Engineer: The target is a DUF4258 domain-containing protein from an Anaerolineae bacterium. Its site spans helices, strands and loops, mixing aromatic and charged residues.

Target sequence: MTHIIRAHNIDYIVRVHALDNMRERFISDELVIKTLEEGELIEQAHGNDLCELHYFDDYFQEIVVIRVAVNEPQKAIITVIDDTRPKKE

Starting nanobody: QVQLQESGGGLVQTGGSLRLSCKASGRTGSIYKMAWSRQAPGKQREFVASIDLIDGSTYYSGSVKGRFTVSRDNAKETVYLQMNDLKPEDSAVYYCAARAPLDYYDSGEIEHYWGRGTQVTVSS

Analyst: All structures and outcomes here are computed, with no experimental check. Numbering is sequential along each chain, not an antibody scheme. Each trial is compared with the parent, the best design so far.

Engineer: What would you expect A35F, in CDR1, to do to binding?

Analyst: Probably weaken it. Alanine rests against target F60, and the variant has no reliable pose. The added ring may lack room.

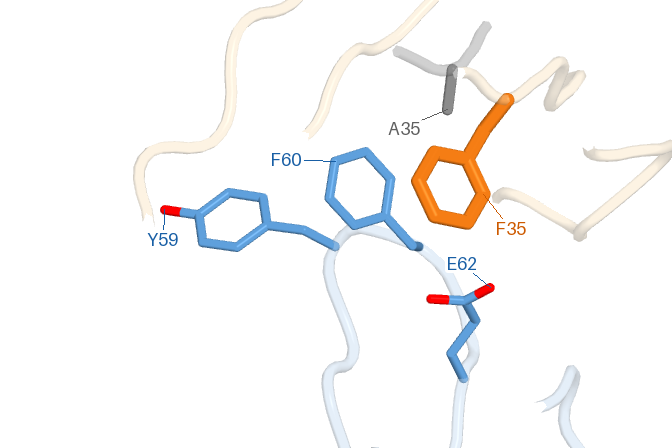
A35F near target Y59, F60 and E62, with the old side chain gray, the new orange and target residues blue. In every panel, a dashed line is a polar contact in that particular model; a bond that most other predictions lack is treated as absent in the text.

Engineer: Is A97Y, in CDR3, a stronger or weaker binder?

Analyst: Weaker, by prediction. Alanine only grazes target Y59 and F60. With tyrosine the placement is uncertain, perhaps from crowding.

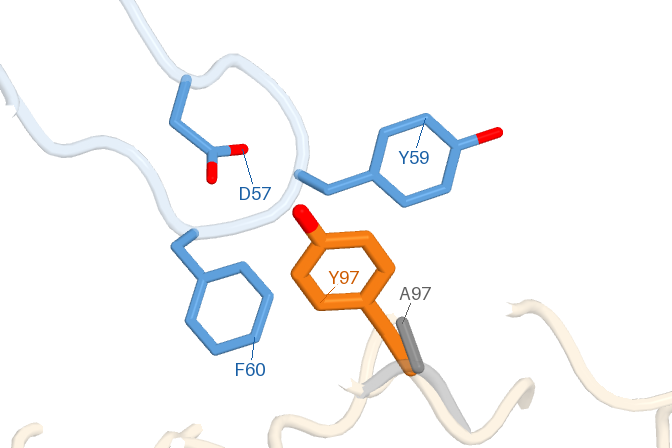
A97Y overlaid on the parent's pose, near target D57, Y59 and F60.

Engineer: Would it bind better or worse after I54D, in CDR2?

Analyst: Worse, the predictions suggest. Isoleucine lies against target E24 and R25. Aspartate gives no dependable pose, possibly because it sheds nonpolar surface and repels E24.

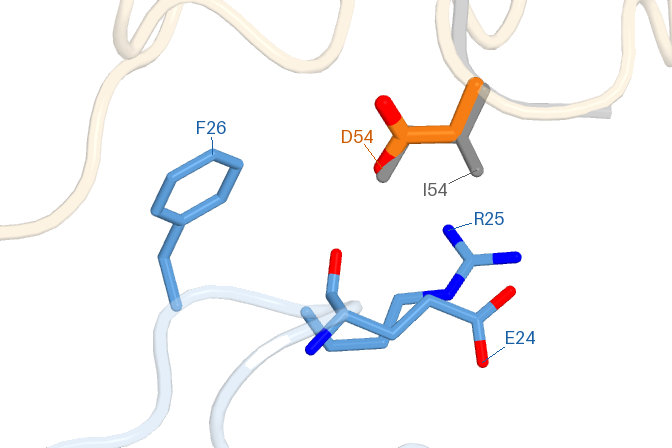
I54D overlaid on the parent's pose, near target E24, R25 and F26.

Engineer: Does binding go down with H112Y, in CDR3?

Analyst: Yes, predicted binding drops. Histidine hydrogen-bonds to target D57 and touches target Y59 and F60. Tyrosine leaves the pose unsettled and may be too long for that bond.

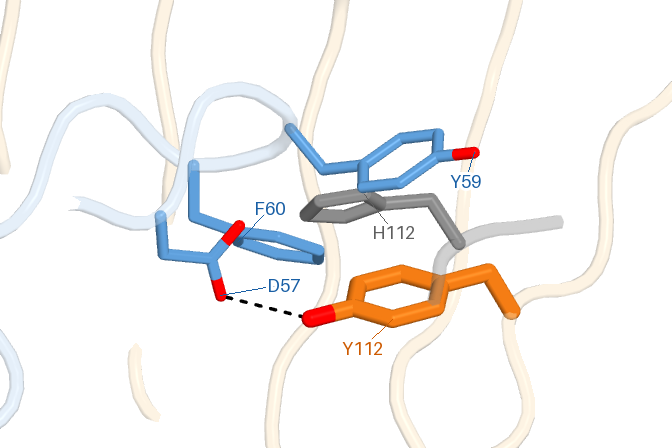
H112Y near target D57, Y59 and F60.

Engineer: Are S50R and D52S in CDR2, with D103Y and G108S in CDR3, an upgrade?

Analyst: No, a predicted downgrade, without a clear pose. In the parent, S50 touches target F60 and D52 pairs with target R25, while the others make marginal contact. Losing that salt bridge may matter, but no swap is isolated.

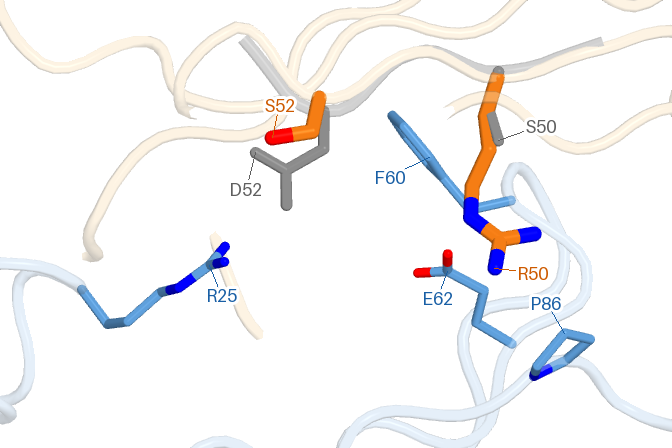
S50R and D52S overlaid on the parent's pose, near target R25 and F60.

Engineer: What should Y32V and K33H in CDR1, plus L102F and I110V in CDR3, do to binding?

Analyst: Probably weaken it; no convincing complex is predicted. The original residues meet target F26, Y55, D57, F60 and V64, and binder K33 forms a salt bridge with target E62. Any of these could suffer.

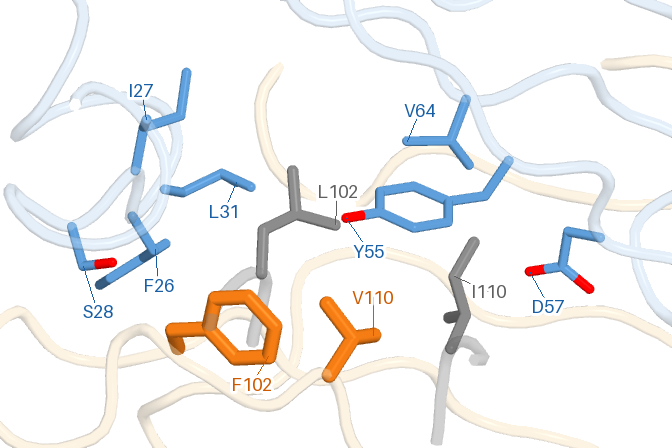
L102F and I110V overlaid on the parent's pose, near target Y55, D57 and V64.

Engineer: Is Y59R, in the binder's CDR2, stronger or weaker?

Analyst: Stronger, as modelled, and it becomes the parent. Tyrosine leans on target P86. Arginine keeps that contact and hydrogen-bonds to the backbone of target F60 and Q61, plausibly explaining the gain. Binder L102 also picks up target L31.

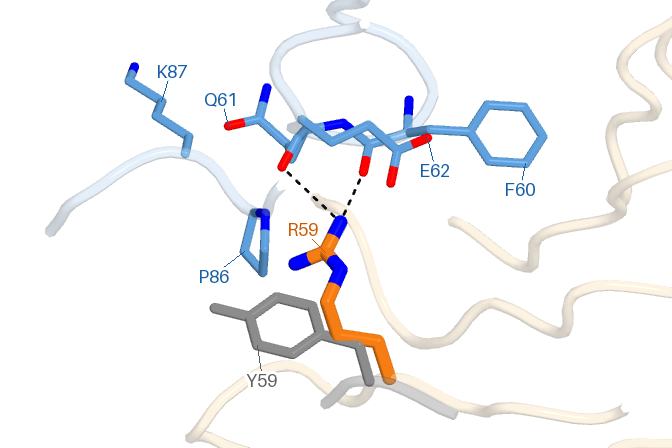
Y59R near target F60, Q61, E62 and P86.

Engineer: Would binding be better or worse after A35I?

Analyst: Far worse, by prediction, with no trustworthy pose. As with phenylalanine, the space beside target F60 seems too tight.

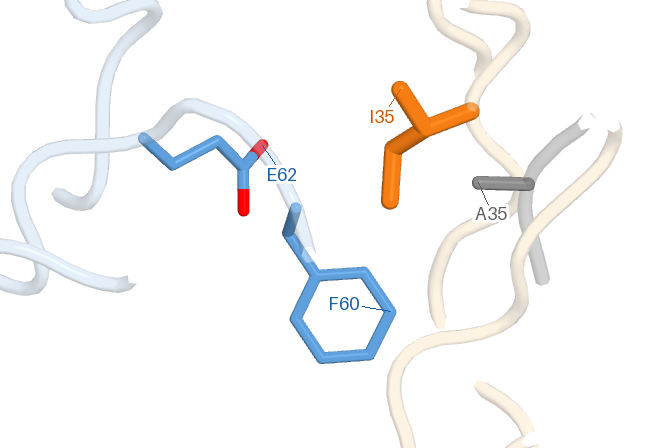
A35I near target F60 and E62.

Engineer: Does binding go down after Y32I?

Analyst: No, predicted binding rises, and the swap stays. Both residues touch target F26, but the smaller isoleucine may let the binder settle differently. Binder R59 gains a salt bridge to target E62, R99 reaches target V64, and Y105 makes a backbone hydrogen bond with target K34, while S50 leaves target F60.

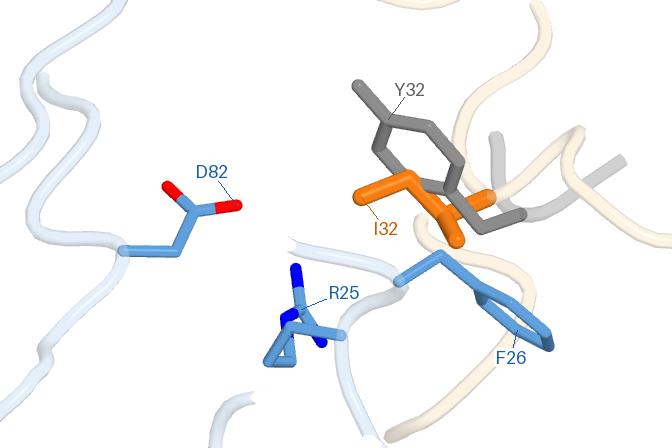
Y32I near target R25, F26 and D82.

Engineer: Is D55N, in CDR2, with I110M an upgrade?

Analyst: No, a large predicted downgrade. Position 55 skims target R25 either way, but methionine loses isoleucine's hold on target Y55, D57 and V64. Binder R99 and Y105 lose contacts too. That points toward I110M without isolating it.

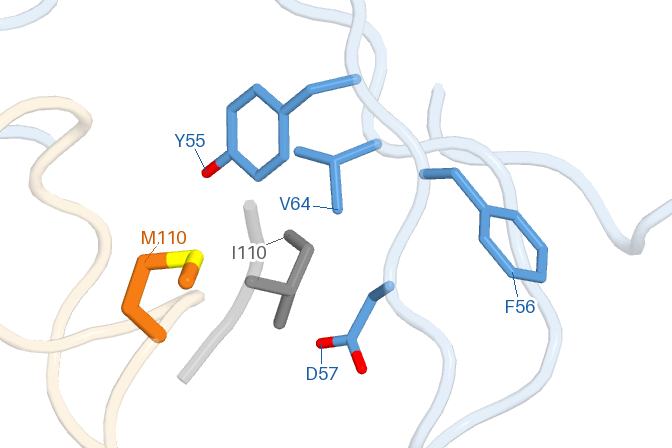
I110M near target Y55, D57 and V64.

Engineer: What do you expect from G29F and S30W in CDR1, with Y104H and G108W in CDR3?

Analyst: Stronger predicted binding, so all four carry forward. F29 and W30 turn glancing contact with target F26 into packing. H104 reaches target E30, where tyrosine has no steady partner. Glycine 108 just brushes target Y55, whereas tryptophan covers target E30, L31, K34 and Y55. Added buried surface probably helps, though credit belongs to the set.

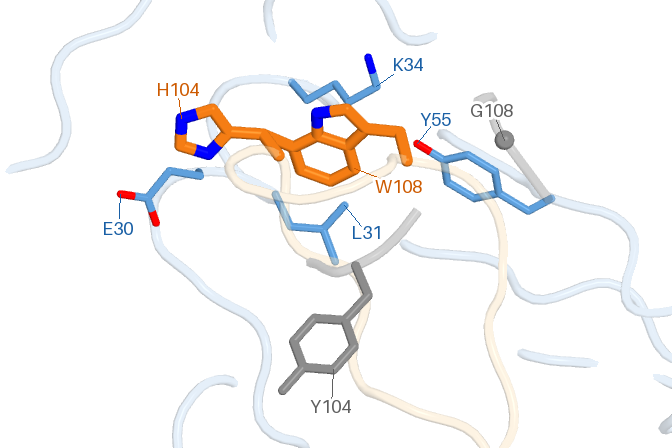
G108W and Y104H near target E30, L31, K34 and Y55, with the old binder overlaid on the new pose.

Engineer: Is K33R with A35P stronger or weaker?

Analyst: Much weaker, by prediction, and the pose is doubtful. Both original residues touch target F60, and K33 pairs with target E62. Proline could distort the backbone, or arginine could fit poorly.

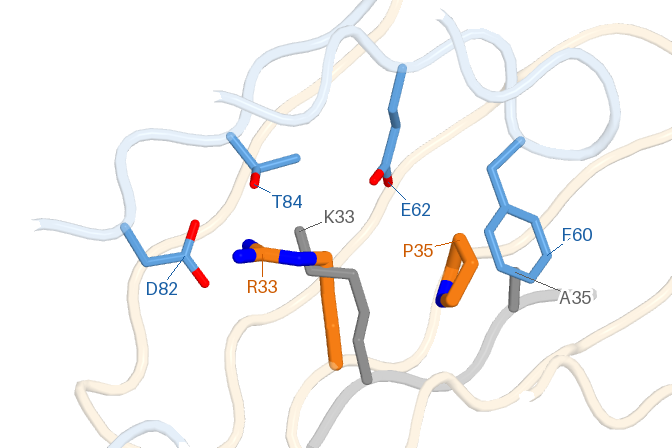
K33R and A35P near target F60 and E62.

Engineer: Would it bind better or worse after D52G?

Analyst: Far worse, as computed, with no settled placement. Glycine removes the carboxylate that pairs with target R25, suggesting this salt bridge is an anchor.

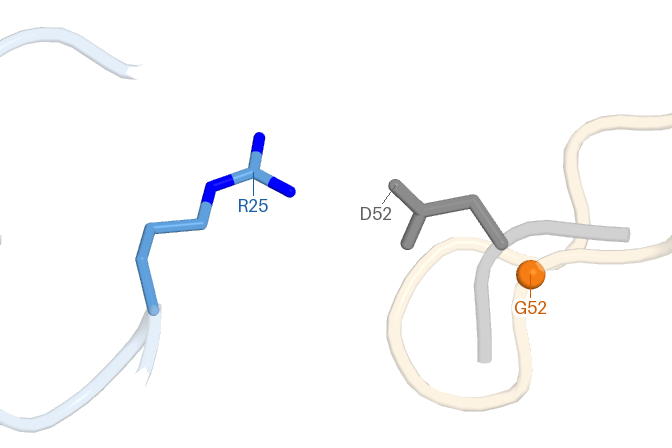
D52G near target R25.

Engineer: Does binding fall with K33V, A35I, D52E and R59F together?

Analyst: Yes, predicted binding falls sharply, and no clear pose emerges. The swaps remove charges facing target E62 and arginine's hydrogen bonds, and lengthen the partner of target R25. A35I already fares badly alone, so the others' share is unknown.

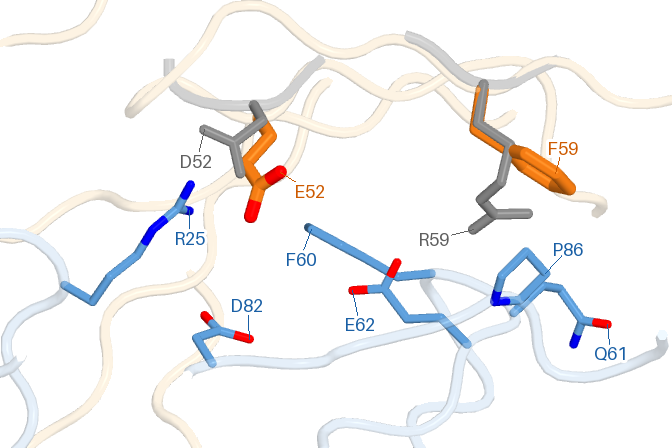
R59F and D52E overlaid on the parent's pose, near target R25, Q61 and E62.

Engineer: Is I32Q an upgrade?

Analyst: No, a steep predicted downgrade. Isoleucine sits against target R25 and F26. Glutamine keeps F26 and hydrogen-bonds to R25's backbone, but binder R99 and I110 lose target V64, and framework R45 loses its hydrogen bond to target Y59. The polar bond seems a poor trade for nonpolar packing.

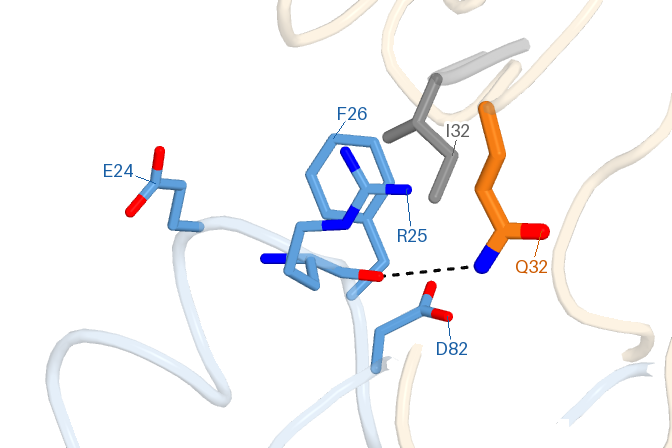
I32Q near target R25 and F26.

Engineer: What should A35V, D55V, R59N and the CDR3 swap A98E do to binding?

Analyst: Probably weaken it greatly; the modelled pose is unreliable. The swaps remove charges pairing with target R25 and E62, and enlarge alanines beside target F60. Their effects cannot be separated.

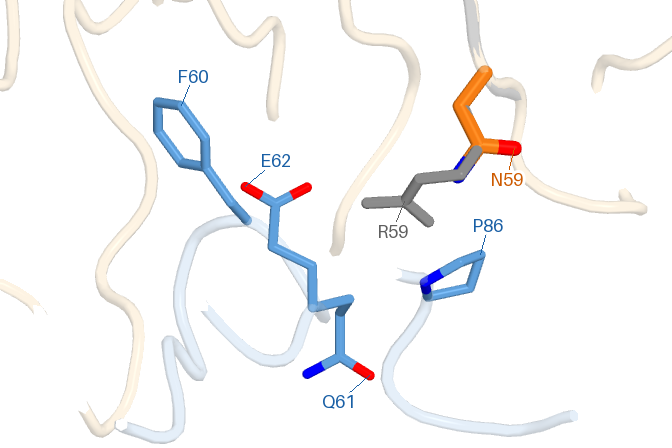
R59N overlaid on the parent's pose, near target F60, Q61, E62 and P86.

Engineer: Is Y105R with E111K, both in CDR3, stronger or weaker?

Analyst: Stronger, by prediction, and both stay. Neither position holds the target steadily before or after, and binder I110 loses target V64, so the contacts don't explain the gain.

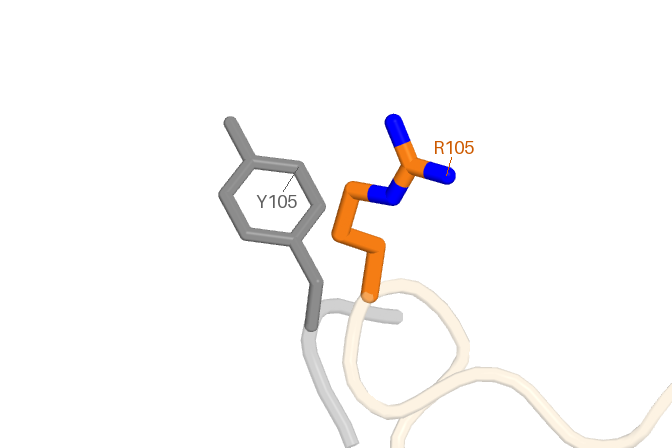
Y105R, with no target residue close enough to draw.

Engineer: Which design is best overall?

Analyst: That one, predicted to be far better than the start. It carries G29F, S30W, Y32I, Y59R, Y104H, Y105R, G108W and E111K.

Final sequence: QVQLQESGGGLVQTGGSLRLSCKASGRTFWIIKMAWSRQAPGKQREFVASIDLIDGSTRYSGSVKGRFTVSRDNAKETVYLQMNDLKPEDSAVYYCAARAPLDHRDSWEIKHYWGRGTQVTVSS

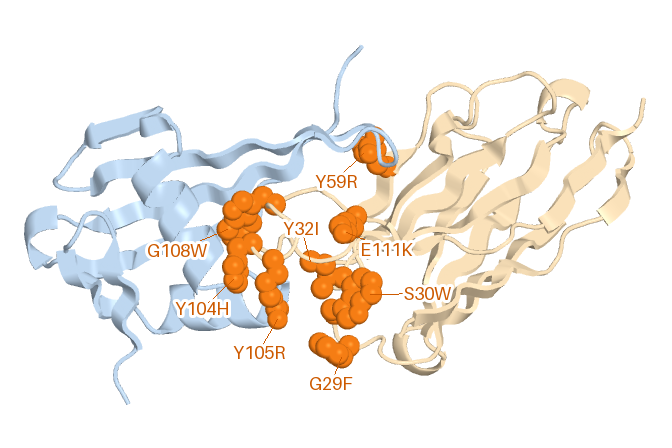
The final complex, with the target pale blue, the binder pale orange and changed side chains as orange spheres.

Engineer: What does this target want from a binder?

Analyst: The predictions favor nonpolar packing bordered by matched charges. Binder F29, W30 and I32 gather around target F26, I54 lies against target E24 and R25, W108 spans target L31 and Y55, and branched I110 meets target Y55 and D57. Target Y59 and F60 sit among binder F47, H112, W114 and a small A35.

For charge, they favor aspartates at binder 52 and 55 facing target R25, and basic K33, R59 and R99 facing target E62, with R59 also bonding to the target's backbone.

They disfavor bulk at binder 35 or 97, glutamine at 32, aspartate at 54, tyrosine at 112, and removing the acid at 52. Methionine at 110 is also suspect, though it appears only alongside another swap.